Designing a minibinder against a GlxA family regulator

The target is a GlxA family transcriptional regulator from Streptomyces, or possibly one domain of it. The site is mostly helical, and its aliphatic and aromatic side chains lie among arginines and acidic residues. This poses a chemical problem: a binder has to cover the nonpolar surface while giving nearby charged groups acceptable partners in place of the water it displaces.

The target sequence is: RDVARELVVFMARPGGQSQFSARLAPRTARHPVVRRVMDAVGADPAAPHSLESLAVAVGVSARHLSRLFRAETGTTTGQYVESVRLEAAQVLLESGDDPVDTVARASGFGSSETMRRVFQHALGIAPTAYRARFRTTTPHGLA

The starting binder, 63 residues forming two helices, is: GELSDEEAADIIELIIYIFFQLFRYYAYNTKDPERRKIYKKLARIMYELSRRLRRLRAEAAAQ

Folding the sequences together gives this model.
């Protein structure tokens, strides 16, 4: 089976599509303001990234940033921040054993309850169930 | 050549992101527990490299 085709399917799974689109939409040229927002969020997903704080950071009004970011990426800054935080949490759940509350703080969700709601909405499973999928040393079918 | 520093950084970040996702894909799909451990570690490394690159770019833009 073609690895490239399988990778595209993996990245397009529920919860990953908007983040995938946002990261790939500016493929050859990226509006400088949008690039700076994406870099700031990616550098530290846990920082407070309100529309207002991001707009200040890149030197435009919140209204201008909201419209520009949507036009350039097809998503909102809030949706982008959530997708980056979700990815950060997935990495921590996949590669370590930190408590769910610690993961939630480190990834920027603030609380395990908030992270759980986002995981359920985006991926259809709880963070503990997500981690369990990656902890098996000998994977079985449904096991 | 013709690539600006920003365009080159965008390409590098995209490459890091692709390897990050590729290693996550292999970690998810391998049946060998030793390879799974290695792929998880490689994915984590690529993720942290992406964060570091993003931080360097953010700091450069603030100057």
């Amino acid at each position: 089976r073609d690895v490239a085709r399988e990778l595209v399917v993996f990245m397009a799974r529920p919860g990953g599509q908007s983040q995938f689109s946002a990261r790939l939409a500016p493929r050859t040229a990226r509006h400088p303001v949008v690039r700076r927002v994406m870099d700031a969020v990616g550098a530290d997903p846990a920082a407070p990234h309100s529309l207002e704080s991001l707009a200040v950071a890149v030197g435009v009004s919140a209204r201008h940033l909201s419209r520009l970011f949507r036009a350039e990426t097809g998503t909102t800054t809030g949706q982008y921040v959530e997708s980056v935080r979700l990815e950060a949490a997935q990495v921590l759940l996949e590669s370590g054993d930190d408590p769910v509350d610690t993961v939630a703080r480190a990834s920027g969700f603030g609380s395990s309850e908030t992270m759980r709601r986002v995981f359920q909405h985006a991926l259809g499973i709880a963070p503990t169930a997500y981690r369990a999928r990656f902890r098996t040393t000998t994977p079985h079918g449904l096991a | 050549g013709e690539l600006s520093d920003e365009e080159a950084a965008d390409i590098i970040e995209l490459i890091i992101y692709i390897f990050f996702q590729l290693f996550r894909y292999y970690a998810y799909n391998t049946k060998d527990p030793e390879r799974r451990k290695i792929y998880k570690k490689l994915a984590r490394i690529m993720y942290e490299l992406s964060r570091r690159l993003r931080r360097l770019r953010a700091e450069a833009a603030a100057q």

All structures and outcomes here are computed rather than measured, with each effect judged by comparing predicted interfaces. Every variant is built on the parent, the best design up to that point, and compared with it. Edits always refer to the binder.

We begin with A58V, in the second helix, and the variant ranks higher. Ala58 has no consistent contact with the target, whereas valine rests against target Asp39 and Ala40. Its two extra methyl groups probably fill space that alanine leaves open. Binder Pro33 and Ala61 lose their contacts with target Thr137 and Arg36, but the balance is favorable, and Val58 is carried forward.

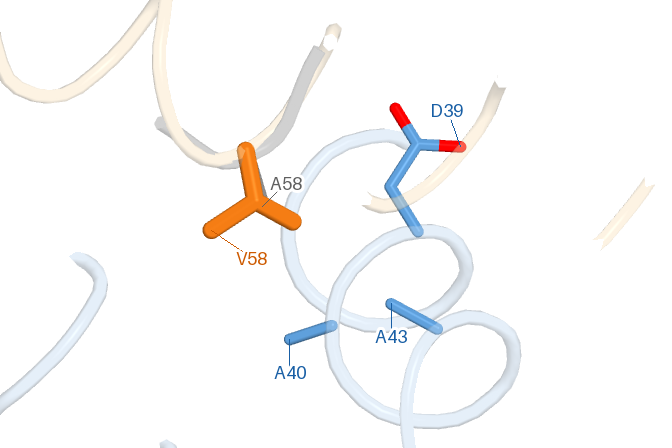
A58V beside target Asp39, Ala40 and Ala43, with the old side chain in gray, the new one in orange and target residues in blue. Here and below, any dashes link polar atoms that lie close in one sampled model; the text goes by what most predictions agree on, which may be fewer bonds.

With E13L and R57W together, predicted binding is weaker. Position 13, in the first helix, goes from no stable contact to a slight brush with target Asp39. In the second helix, Arg57 lies along target Arg35 and forms a salt bridge with Asp39, which tryptophan only grazes. Binder Glu6 also loses its salt bridge to target Arg35. The lost charge pairs are a plausible cause, though the two edits cannot be separated. The parent stays.

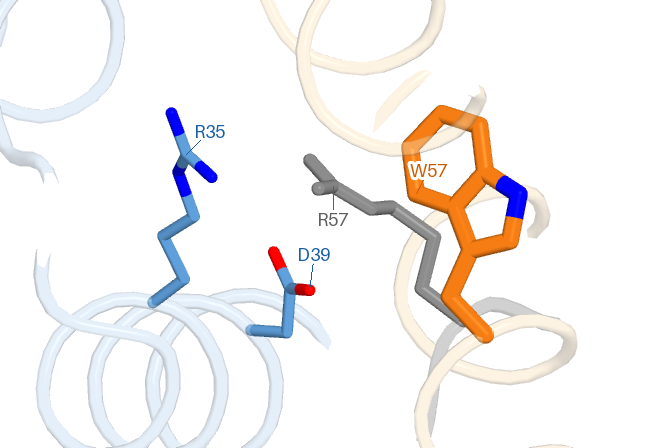
R57W with target Arg35 and Asp39.

The pair D10N and Q21L, both in the first helix, ranks far lower. Asparagine keeps the shape of Asp10 but lacks its charge, and the salt bridge to target Arg35 fades to a marginal contact. Gln21 lies against target Met11, while leucine meets target Phe20 instead. Nearby, binder Arg24 loses its contact with target Phe10 and its hydrogen bond to Tyr130. The disturbance thus spreads beyond the edited positions, and either edit could be responsible. Neither is kept.

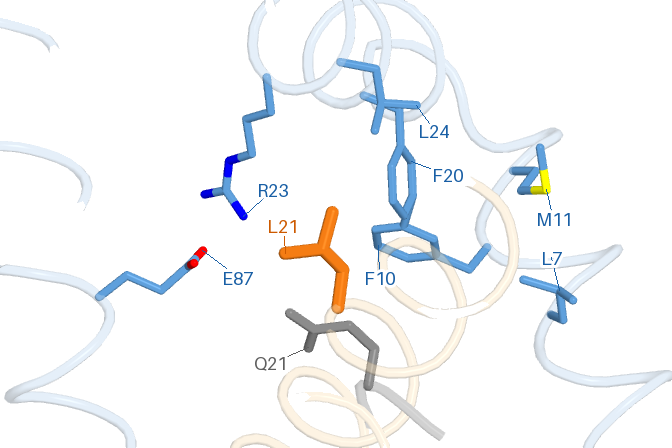
Q21L among target Leu7, Phe10, Met11, Phe20 and Glu87.

Combining Y47L with R54H, in the second helix, makes predicted binding much weaker. In the parent, Tyr47 covers target Ala88 and Val91. Arg54 runs along target Asp39, Gly42 and Ala43, pairing with the aspartate and donating a hydrogen bond to the Met38 backbone. Leucine offers less surface than tyrosine, and histidine is shorter than arginine and mostly neutral. The variant cannot be placed reliably on the target, so we can only infer that some of the old contacts matter. It is discarded.

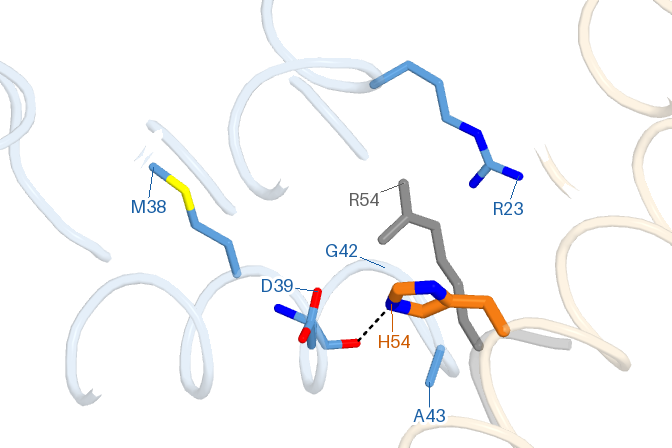
R54H near target Met38, Asp39, Gly42 and Ala43.

R24K with R57H also ranks far below the parent, and again the binding arrangement is too uncertain to read. Arg24, in the first helix, lies against target Phe10, forms a salt bridge with Glu94 and hydrogen bonds to Tyr130. Lysine retains the charge but lacks the flat guanidinium group that can donate in several directions. Histidine at 57, meanwhile, is unlikely to preserve the salt bridge to target Asp39. The blame cannot be divided, and both arginines remain.

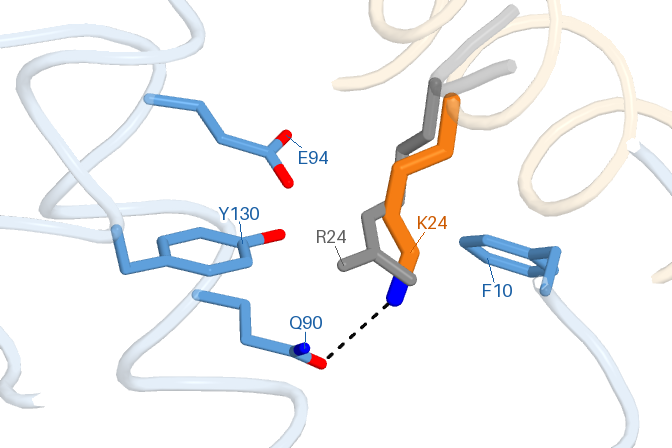
R24K with target Phe10, Gln90, Glu94 and Tyr130.

R44L, in the second helix, leaves predicted binding about unchanged. Arg44 touches target Ser95 and hydrogen bonds to it, whereas leucine only skims Val91 and Ser95. Elsewhere, binder Gln21 gains a hydrogen bond to target Glu87. Either the bond to serine is worth little or the gain offsets it. The parent keeps Arg44.

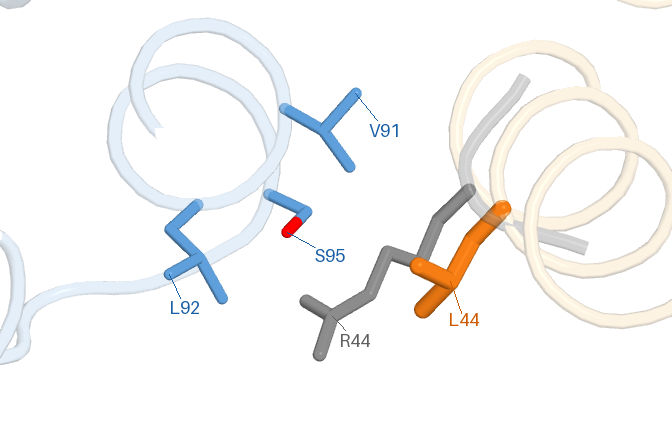
R44L beside target Val91, Leu92 and Ser95.

Next come E13Q and R36K, and predicted binding is stronger. Neither glutamate nor glutamine at 13 has a lasting target contact. In the second helix, binder Arg36 loosely approaches the target from Phe134 to Thr137, and lysine is just as tentative with Phe134 and Thr137. The salt bridge from binder Glu6 disappears, as do hydrogen bonds from Lys40 and Arg54 to the target backbone. The contacts do not explain this improvement. Both edits enter the parent.

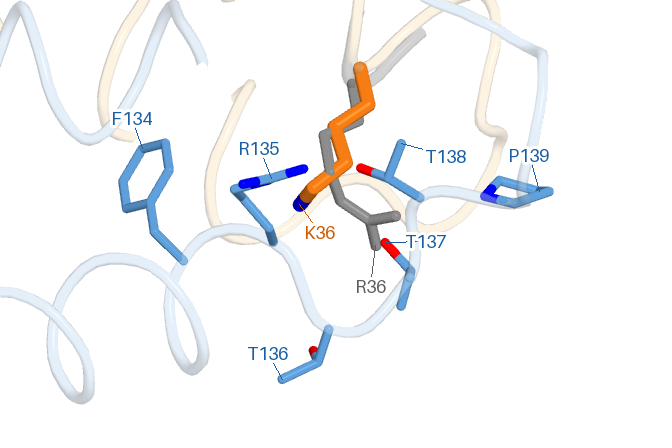
R36K alongside target Phe134, Arg135, Thr136 and Thr137.

A variant carrying R51M and R55I ranks about level with the parent. Both arginines, in the second helix, make only glancing contact around target Ala43. Methionine settles against target Ala43 and Pro45, and isoleucine against Ala43. Binder Tyr25 gains a hydrogen bond to target Glu6, while Val58 loses touch with target Ala40. Nonpolar side chains can evidently fit here, but added contact need not bring a net gain. The edits are not retained.

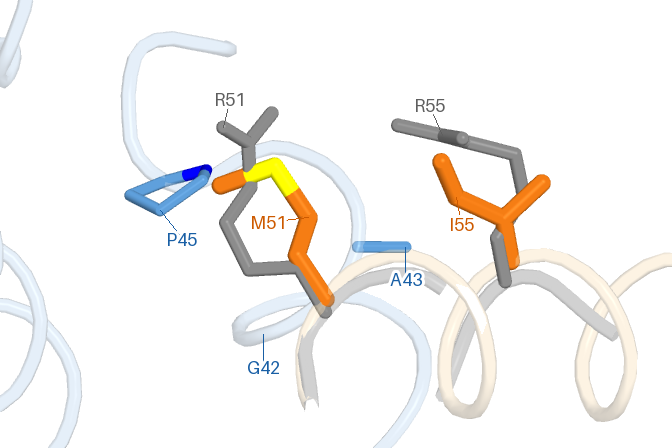
R51M and R55I near target Gly42, Ala43 and Pro45.

Y28W together with A61D ranks higher. Tyr28, in the first helix, contacts only target Phe134. Tryptophan reaches target Phe10, Glu94, Tyr130, Arg133, Phe134 and Leu142, and hydrogen bonds to Glu94. An indole suits such surroundings because it combines a broad nonpolar face with an NH donor.

Near the end of the second helix, Ala61 hardly reaches target Arg36, but aspartate forms salt bridges with both Arg35 and Arg36, despite lying close to target Asp39. Target Arg35 also exchanges binder Asp10 for Glu6 as a partner, and binder Gln21 and Tyr25 gain hydrogen bonds to target Glu87 and Glu6. Both edits look helpful, although this comparison cannot apportion the credit. Both are carried forward.

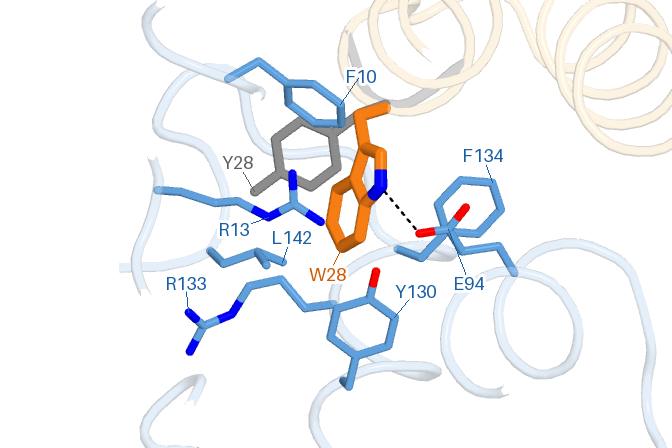
Y28W among target Phe10, Glu94, Tyr130, Arg133, Phe134 and Leu142.

W28F on its own weakens predicted binding. Phenylalanine still meets target Phe10 and Phe134, but it gives up Tyr130, Arg133 and Leu142 and cannot hydrogen bond to Glu94. Binder Ala27 and Lys36 also lose interactions with target Phe134. This single edit suggests that an aromatic ring alone is not enough, and that the size of the indole, its donor, or both contribute. Trp28 stays.

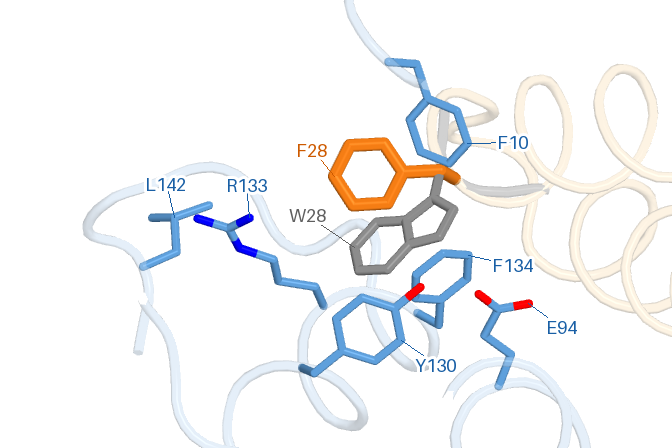
W28F with target Phe10, Glu94, Tyr130, Arg133, Phe134 and Leu142.

For Y17W with F20M, in the first helix, the ranking is essentially the same. Tyr17 lies against target Arg23 and hydrogen bonds to Gln19 and Glu87. Tryptophan keeps the Arg23 contact and the Glu87 bond, loses Gln19, and adds target Met11 and Phe20. At binder position 20, methionine retains the phenylalanine's contact with target Glu87 but not Val91. Gains and losses may cancel, and the parent is unchanged.

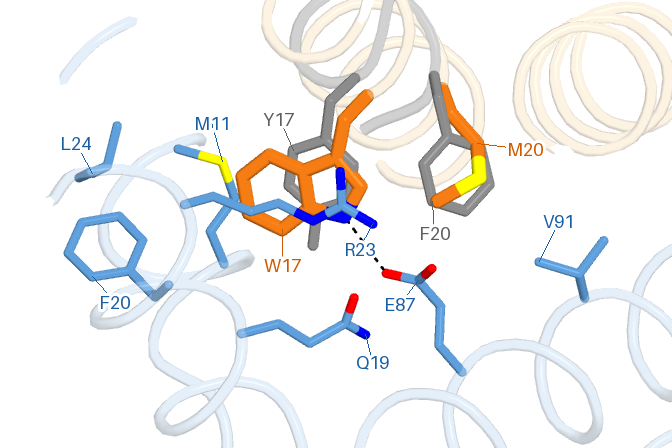
Y17W and F20M among target Met11, Gln19, Phe20, Arg23, Glu87 and Val91.

Predicted binding is far weaker with R24Y and R54Y. Tyr24 hydrogen bonds to the backbone of target Gln90 and touches Glu94 and Phe134, but lacks the arginine's salt bridge to Glu94 and its bond to Tyr130. Binder Trp28 also loses Glu94, which now pairs with binder Arg44. Tyr54 covers target Asp39, Gly42 and Ala43 as arginine does, without the salt bridge. Keeping surface contact apparently does not make up for the lost polar interactions, at one position or both. The variant is dropped.

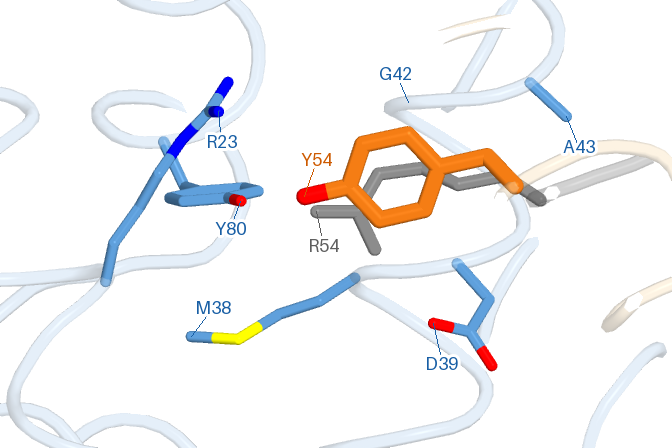
R54Y near target Arg23, Asp39, Gly42 and Ala43.

L14P with D61A ranks lower. Leu14 rests on target Leu24, while proline contacts Thr28 instead and, lacking a backbone NH, may distort the first helix. Returning position 61 to alanine removes its salt bridges to target Arg35 and Arg36, though binder Asp10 picks up Arg35. Binder Tyr25 and Trp28 lose hydrogen bonds as well. The result fits a useful role for Asp61, but the proline could also account for it. Neither edit is adopted.

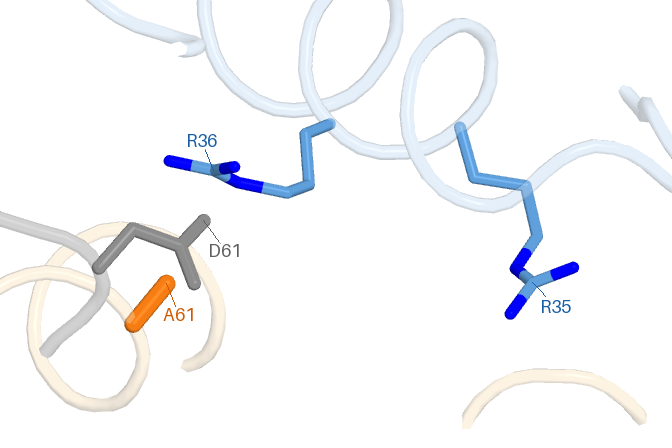
D61A beside target Arg35 and Arg36.

The single edit A27R gives weaker predicted binding. Ala27, in the first helix, sits against target Phe134. Arginine instead lies along target Glu94 and hydrogen bonds to its backbone, while neighboring Trp28 loses both its contact and its hydrogen bond with that glutamate. The long side chain seems to win a new interaction at the expense of a better one. Alanine is kept.

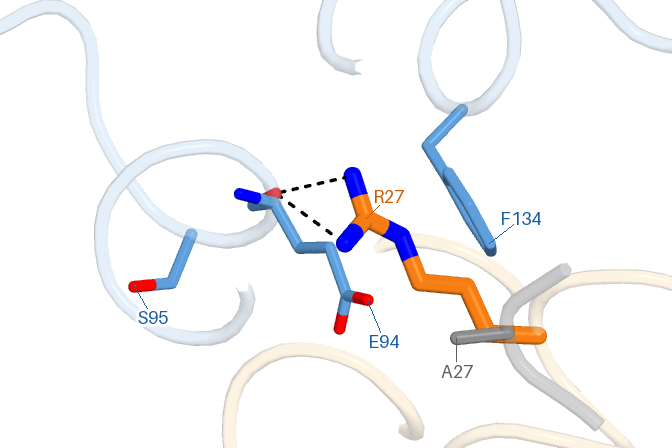
A27R with target Glu94, Ser95 and Phe134.

With R24I and D61L, the variant ranks much lower. Isoleucine makes only faint contact with target Glu94, Tyr130 and Phe134, and has none of arginine's hydrogen bonding ability. Leu61 still touches target Arg36 but cannot form the aspartate's salt bridges. The binder shifts on the target, and Glu6, Gln21 and Tyr25 of the binder lose their polar partners. Stripping charge from separate parts of the interface probably loosens the whole arrangement, and the parent stands.

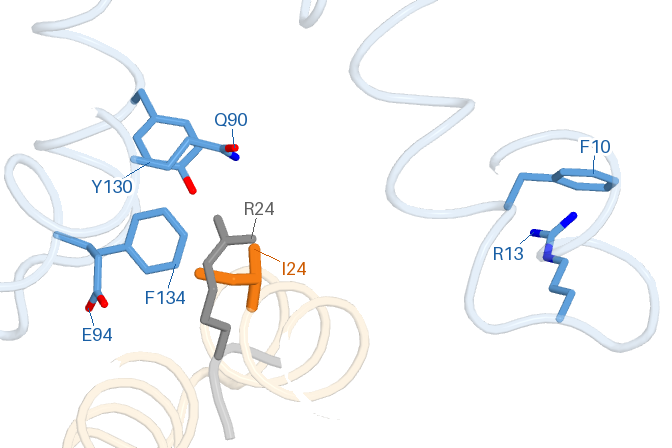
R24I among target Phe10, Glu94, Tyr130 and Phe134.

R24E alone makes predicted binding far weaker. Arg24 pairs with target Glu94 while tolerating the nearby positive charge of target Arg13. Glutamate puts a negative charge beside Glu94 and loses Phe10 and Tyr130, and hydrogen bonds from binder Gln21, Tyr25 and Trp28 to their acidic partners vanish. This isolates position 24 as important. Repulsion probably contributes, but the variants containing lysine, tyrosine and isoleucine also fare badly. Although each has a second edit, together they suggest a need for arginine's particular reach and bonding geometry. Arg24 is retained.

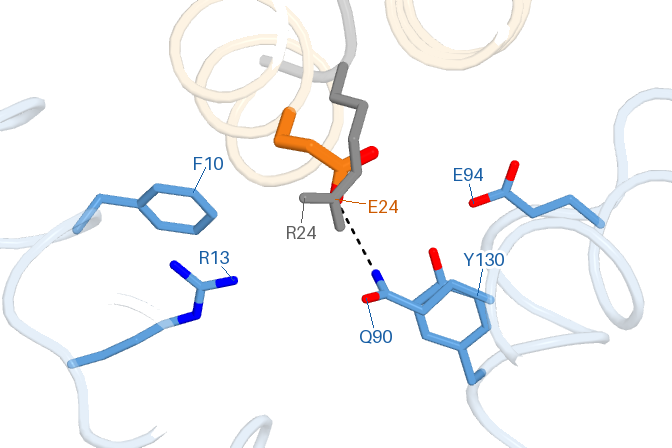
R24E with target Phe10, Arg13, Glu94 and Tyr130.

The best design overall is therefore the parent carrying E13Q, Y28W, R36K, A58V and A61D. It ranks far above the starting binder, and its interface is predicted with confidence.

Its sequence is: GELSDEEAADIIQLIIYIFFQLFRYYAWNTKDPERKKIYKKLARIMYELSRRLRRLRVEADAQ

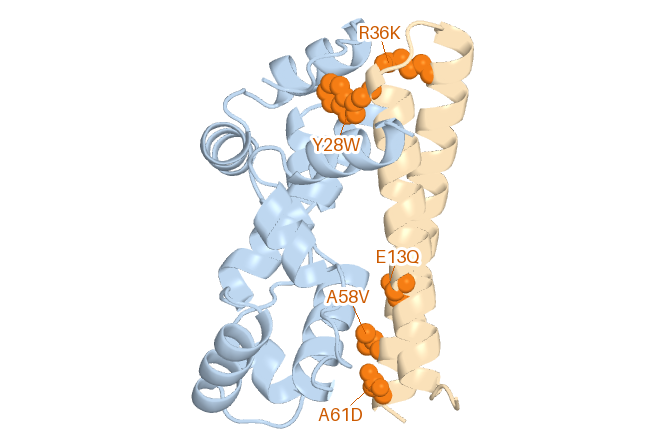
The whole final complex, with the target in pale blue, the binder in pale orange and side chains that differ from the start as orange spheres.

For this target, the predictions favor a first helix that presents Arg24 and Trp28 to the region around target Phe10, Glu94 and Tyr130. Arginine supplies a salt bridge and a hydrogen bond, and tryptophan supplies a broad ring with its own donor. Beside them, small Ala27 is preferred to arginine. Binder Tyr17, Phe20, Gln21, Leu22 and Tyr25 extend the modelled interface, though none is tested alone.

On the second helix, the predictions favor a compact nonpolar side chain, Val58, against target Asp39 and Ala40. With less certainty, because the evidence comes from paired edits, they favor Tyr47 over target Ala88 and Val91, arginines at 54 and 57 for target Asp39, and aspartate at 61 for target Arg35 and Arg36. Positions 44, 51 and 55 appear to tolerate nonpolar replacements without benefit. The changes to avoid are an acid facing target Glu94, a long side chain that disturbs Trp28, proline within the first helix, and trading the modelled salt bridges for nonpolar bulk.